# An antibody Fv against very short patch repair protein

The target is the bacterial very short patch repair protein: MDNLTPSQRTKNMKAIRSSETKIEQTLRKALWHEGIRYRKNYNKLIGKPDIVITKHKIAIFCDGDFWHGKNDCEEKINSNRKFWIEKIKQNKERDLNITLTLRDQGWTVLRFWETDIKTDLQSCIKEILKHINK

The starting Fv, numbered sequentially along each chain: VH: EVQLVQSGAEVKKPGSSVKVSCKASGGSFILKAYSWVRQAPGQGLEWMGGILPFLGTTNYAQKFQGRVTITADESTSTAYMELSSLRSEDTAVYYCARGEFLDPTPGILSWGQGTLVTVSS VL: NFMLTQPHSVSESPGKTVTISCTRSSGSIFSQGAYWYQQRPGSAPTTVIYRNKNRPSGVPDRFSGSIDSSSNSASLTISGLKTEDEADYYCQSSPEAFTILVFGGGTKLTVL

All structures here are modelled, so every effect on binding is a prediction and not a measurement.

## CDR-L1 and CDR-H3

Variant 1 makes the edit L:S31L (H: and L: mark the binder's heavy and light chains, and target residues have no prefix). The original serine, in CDR-L1, only grazes R111 and E127. The modelled interface improves greatly, and the edit is carried forward. Leucine lies against F112 and E127, probably covering a nonpolar surface that the small, polar serine leaves open.

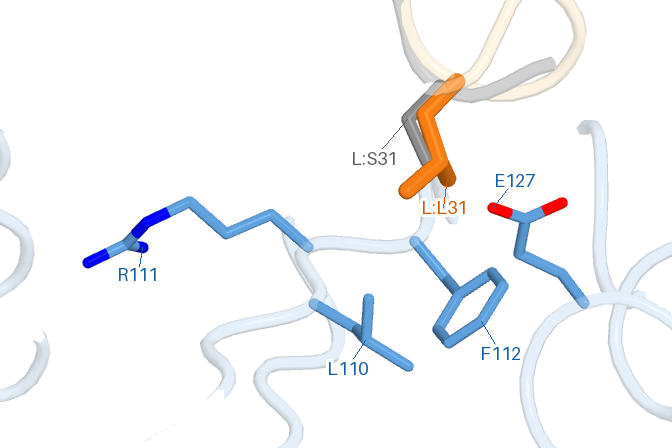
L:S31L is shown with the old side chain in gray, the new one in orange and target residues L110, R111, F112 and E127 in blue. Dashes in these pictures mark polar contacts in a single prediction; some don't hold up in repeat predictions, and the text doesn't count them.

Variant 2 combines H:E100H and H:L102D in CDR-H3 with L:S28W and L:L31H. Beforehand, H:E100 has no stable partner, H:L102 touches W67, I88 and K92, L:S28 hydrogen-bonds to E127, and L:L31 meets F112 and E127. This variant comes out far behind in the prediction. It has no reliable pose, so its contacts cannot be read. Replacing two interface leucines with polar or charged residues is a plausible cause, but no edit is isolated.

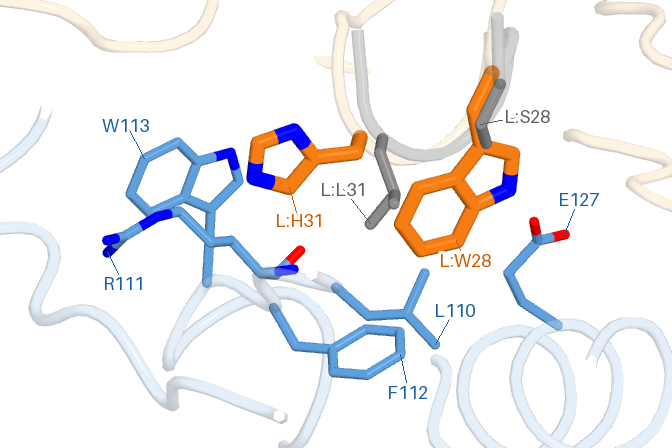
L:L31H and L:S28W appear near target residues L110, F112, W113 and E127.

## The heavy-chain loops and the helix around I85

Variant 3 carries H:L31K in CDR-H1, H:F54I and H:L55F in CDR-H2, and L:R51Y in CDR-L2. H:L31 rests on E74 and I77, H:F54 spans I77, R81, W84 and I85, and H:L55 covers I85, I88 and K89, while L:R51 makes no lasting contact. The prediction is about level with the best design so far, and the edits are not kept.

H:K31 touches E74 and hydrogen-bonds to N78, H:I54 retains only I85, and H:F55 keeps the leucine's partners. L:Y51 leans on D116 and hydrogen-bonds to it. The new polar contacts may offset the packing lost with the ring at H:54.

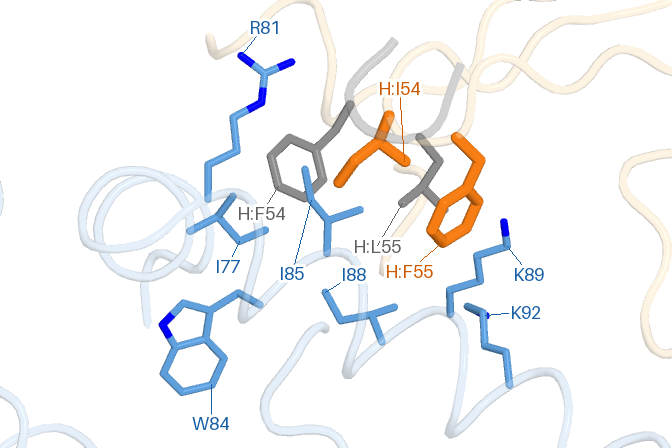
H:L55F and H:F54I are drawn with target residues including I77, W84, I85, I88 and K89.

Variant 4 introduces H:S28R, H:L55D, H:L102I and H:D103E. H:S28 brushes E74 and H:D103 brushes H68, whereas H:L55 sits against I85, I88 and K89, and H:L102 against W67, I88 and K92. The variant comes out ahead in the prediction, and all four edits are carried forward.

The pose shifts. H:D55 forms a salt bridge with K89, H:E103 makes a backbone hydrogen bond with K92, H:I102 touches the target only lightly, and H:R28 approaches the like-charged R81. Elsewhere, H:T57 hydrogen-bonds to K89, H:L31 reaches I85, and H:F54 exchanges I77, R81 and W84 for E86. The bonds to the target's lysines may outweigh the losses, though such mixed changes give no clear explanation.

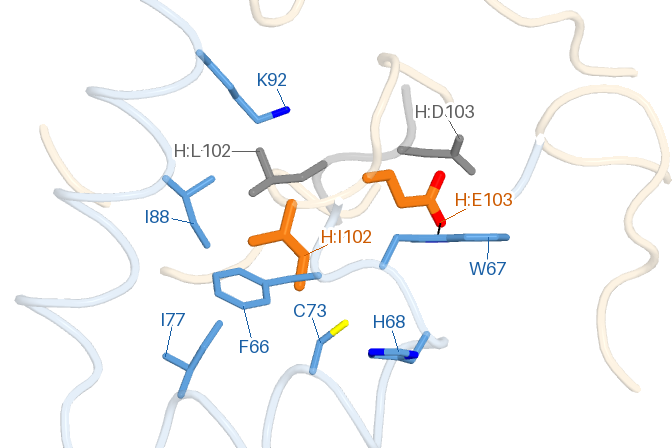
H:L102I and H:D103E are shown among target residues W67, H68, C73, I88 and K92.

Variant 5 pairs H:D55L with H:T105K. The aspartate holds the salt bridge to K89, and the CDR-H3 threonine just reaches W113. The modelled interface improves, making this the best design so far.

The pose moves again. H:L55 covers I85, I88 and K89 and makes a backbone hydrogen bond with K89, while H:K105 forms a salt bridge with D116. H:F54 regains I77 and R81, and H:R28 leaves R81 for N78. The likely benefit is that nonpolar packing on the helix returns while a new charge pair replaces the old one, although the two contributions cannot be separated.

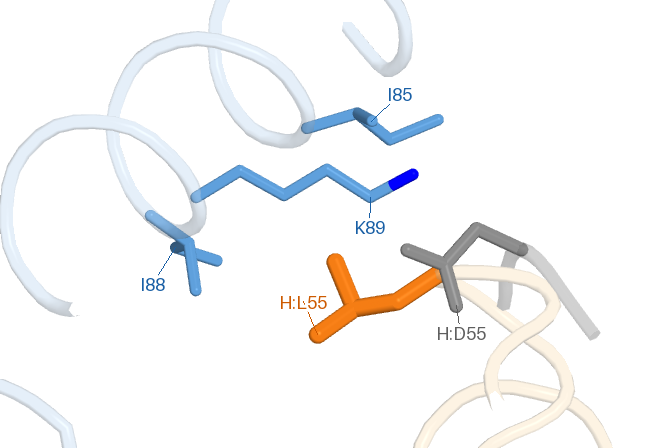
H:D55L is shown beside target residues I85, I88 and K89, with the old binder laid onto the new pose.

Variant 6 makes H:L31D, H:K32H, H:L55Q and H:T57W. H:L31 lies on E74 and I77, H:K32 forms a salt bridge with E74, H:L55 covers I85, I88 and K89, and H:T57 skims K89. Here the modelled interface deteriorates sharply.

In a shifted pose, H:D31 pairs with R81 and H:W57 lies against K89. However, H:H32 has no stable partner, H:Q55 only grazes I85 and E86, and H:F54 loses I77 and W84. H:R28 also returns to the neighbourhood of R81. The new contacts probably cannot repay the loss of both hydrophobic packing and the E74 salt bridge.

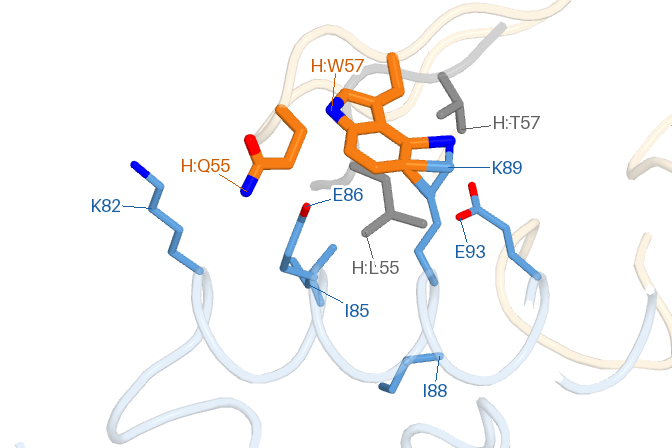
H:L55Q and H:T57W appear with target residues including I85, E86, I88 and K89.

## The strand around F112 and its neighbours

Variant 7 has the single edit L:L31F, replacing a leucine that now contacts L110 and F112. It comes out behind in the prediction. Phenylalanine keeps those partners and adds R111 and E127, so lost contacts do not explain the result. Since leucine also outperforms serine, the site seems to suit a medium-sized aliphatic side chain, and a rigid ring may crowd it.

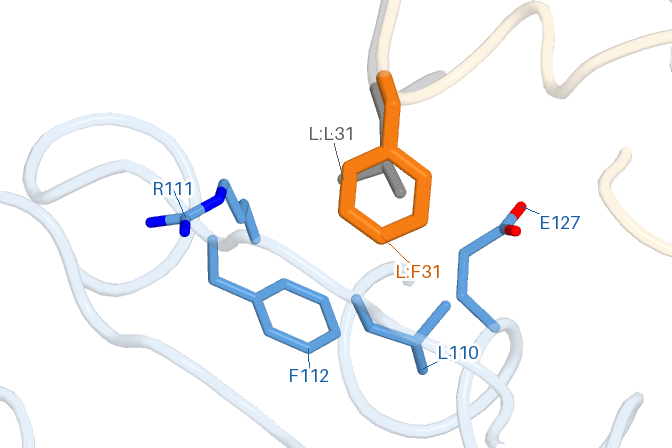
L:L31F is drawn with target residues L110, R111, F112 and E127.

Variant 8 joins H:P104L in CDR-H3 to L:E96A in CDR-L3. The proline rests against W113, and the glutamate forms a salt bridge with R103. The modelled interface deteriorates. H:L104 still meets W113, but L:A96 merely brushes K92. The missing salt bridge is a likely cost, and removing proline may also loosen the heavy-chain loop.

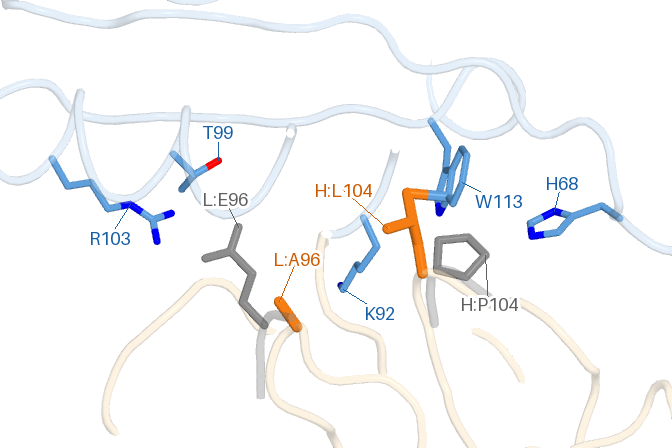
H:P104L and L:E96A are shown with target residues including K92, R103 and W113.

Variant 9 makes L:A97L at a CDR-L3 position with no persistent target contact. The prediction is essentially unchanged, and alanine stays. The leucine reaches the target's L96 and T99, but this extra packing apparently adds little, perhaps because it lies at the margin of the interface.

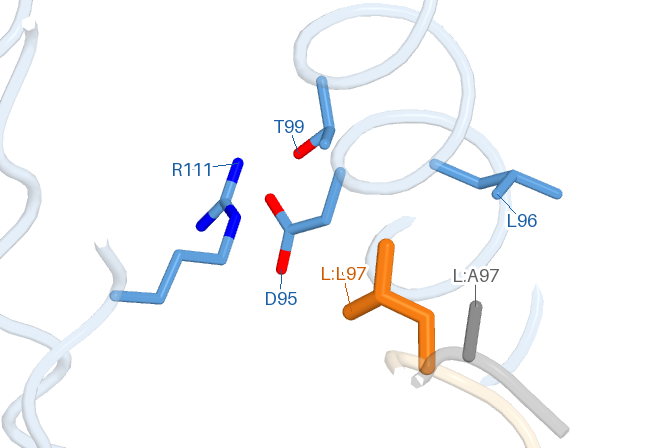
L:A97L appears beside target residues D95, L96, T99 and R111.

Variant 10 combines H:R28S with three neighbouring CDR-H3 edits, H:I102G, H:E103P and H:P104R. H:R28 touches N78, H:I102 meets W67 and I88, H:E103 now has no stable partner, and H:P104 lies on W113. In the prediction, this set comes out behind the best design so far.

H:S28 hydrogen-bonds to E74, and H:R104 contacts R111 and W113 while forming a salt bridge with D63. Neither H:G102 nor H:P103 engages the target steadily. Glycine removes a hydrophobic contact and, together with the relocated proline, may alter the loop's preferred shape by more than the new bonds can compensate for.

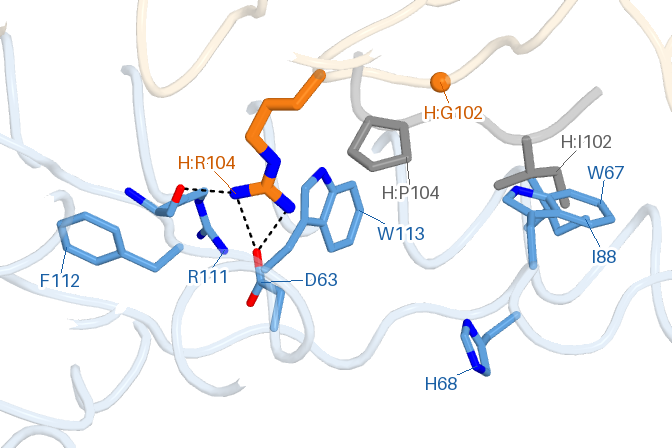
H:P104R and H:I102G are drawn among target residues D63, W67, I88, R111 and W113.

## The light chain's polar contacts

Variant 11 carries L:K53M and L:E96W. The CDR-L2 lysine hydrogen-bonds to the backbone of T119, and the glutamate pairs with R103. The modelled interface deteriorates greatly. L:M53 now lies against D120, and L:W96 against the target's D95, L96 and T99. Both edits trade a polar bond for nonpolar bulk, which probably suits these partly charged surfaces poorly.

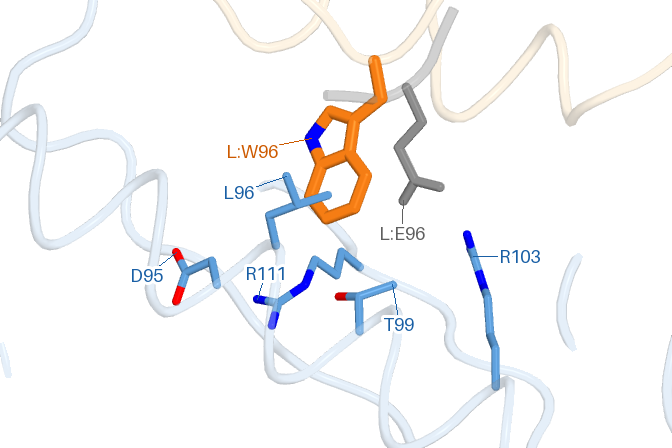
L:E96W is shown near target residues D95, L96, T99 and R103.

Variant 12 makes L:S28R and L:K53N, replacing residues that hydrogen-bond to E127 and the T119 backbone, respectively. It comes out far behind in the prediction.

L:R28 gains a salt bridge with E127 but also sits close to the positive K130. L:N53 finds no lasting partner, and the framework residue L:S69 loses its backbone hydrogen bond with K130. Repulsion may undercut the new bridge. This variant and the previous one both remove L:K53, which suggests that its bond matters, though neither tests it alone.

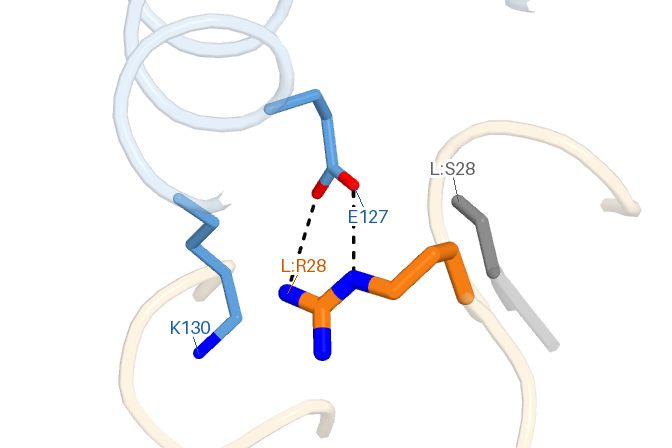
L:S28R appears with target residues E127 and K130.

## Packing positions on both chains

Variant 13 restores two starting residues through H:R28S and H:I102L. The arginine touches N78, and the isoleucine touches W67 and I88. The modelled interface holds about level, so the best design so far is retained.

H:S28 grazes E74, H:L102 keeps I88, and H:K32 loses its salt bridge to E74. That bridge therefore seems dispensable in this setting. Because H:R28S is tolerated here, the setback in variant 10 more likely arises from its CDR-H3 edits.

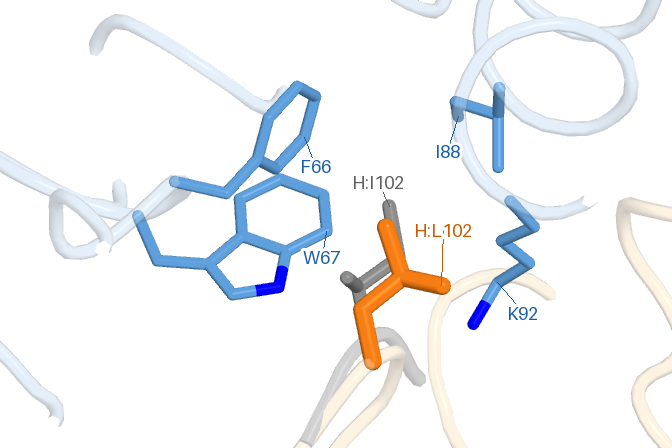
H:I102L is drawn with target residues F66, W67, I88 and K92.

Variant 14 makes L:F98G. This CDR-L3 phenylalanine touches K92 in the starting design but has no stable contact in the best design so far. The variant comes out about even in the prediction and is not kept. Glycine also stays clear of the target, suggesting that the ring contributes little in this pose.

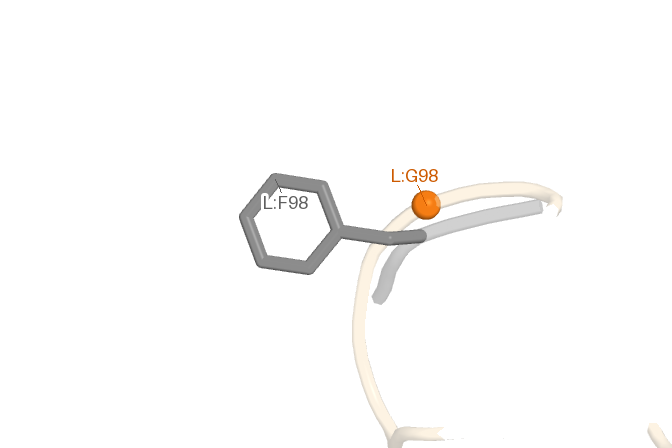
L:F98G is shown with no target residue close enough to be drawn.

Variant 15 brings together H:L31M, H:L55W, H:P104Q and L:F30N. H:L31 contacts E74 and I77, H:L55 covers I85, I88 and K89, and H:P104 meets W113. L:F30 spreads across D116, S123, C124 and E127. The combination comes out far behind in the prediction. No dependable pose emerges, so the cause is uncertain. Losing the broad contact of L:F30, removing the proline and adding bulk at H:55 could each contribute.

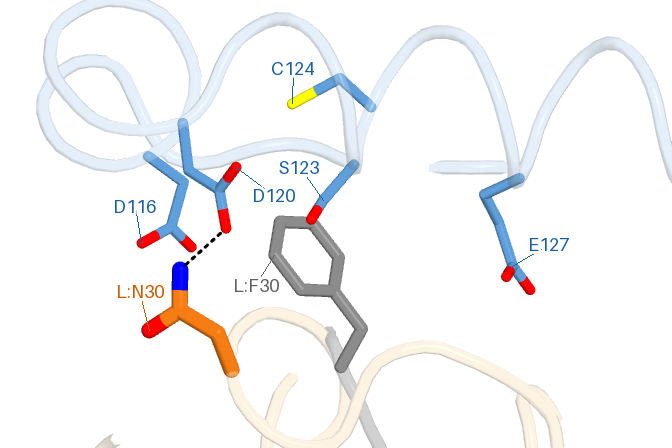
L:F30N appears among target residues D116, D120, S123, C124 and E127.

## The interface as a whole

The best design overall is variant 5, which comes out far ahead of the start in the prediction and has a confidently modelled interface. It carries L:S31L, H:S28R, H:L102I, H:D103E and H:T105K.

Its sequence is: VH: EVQLVQSGAEVKKPGSSVKVSCKASGGRFILKAYSWVRQAPGQGLEWMGGILPFLGTTNYAQKFQGRVTITADESTSTAYMELSSLRSEDTAVYYCARGEFIEPKPGILSWGQGTLVTVSS VL: NFMLTQPHSVSESPGKTVTISCTRSSGSIFLQGAYWYQQRPGSAPTTVIYRNKNRPSGVPDRFSGSIDSSSNSASLTISGLKTEDEADYYCQSSPEAFTILVFGGGTKLTVL

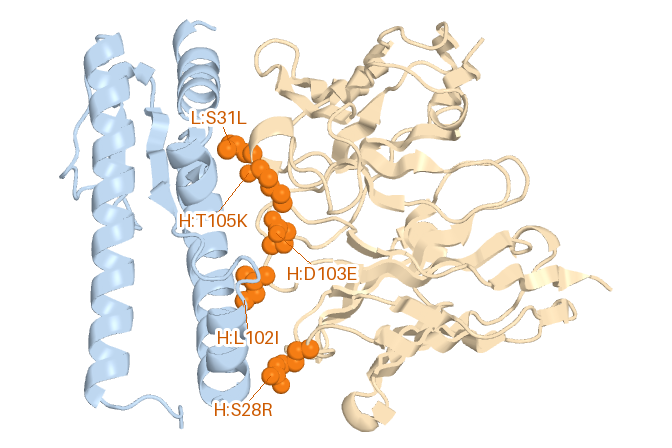
The final complex shows the target in pale blue and the binder in pale orange, with side chains that differ from the start as orange spheres.

The predictions favor a binder that covers two patches with nonpolar side chains. On the light-chain side, the clearest preference is for leucine at L:31, against L110 and F112, where serine seems too small and phenylalanine too bulky. Beside it, the ring of L:F30 covers the surface around C124. On the heavy-chain side, H:L31, H:F54, H:L55 and H:F101 cover the helical surface bearing I77, W84, I85 and I88. Isoleucine or leucine at H:102 extends this patch, and H:P104 meets W113.

Around these patches, the predictions favor matched polar partners: an acid at L:96 for R103, lysine at H:105 for D116, lysine at L:53 for the T119 backbone, and a small hydrogen-bonding residue at L:28 for E127. Apart from L:31, these preferences rest on grouped edits or modelled contacts alone and are less certain. H:28, L:97 and L:98 appear tolerant of the changes tried.

The predictions argue against making several packing residues polar at once, replacing the light chain's polar bonds with hydrophobic bulk, or reshaping CDR-H3 with glycine and a displaced proline. An added contact alone does not ensure better predicted binding, because the side chain must also suit the space and charges around it.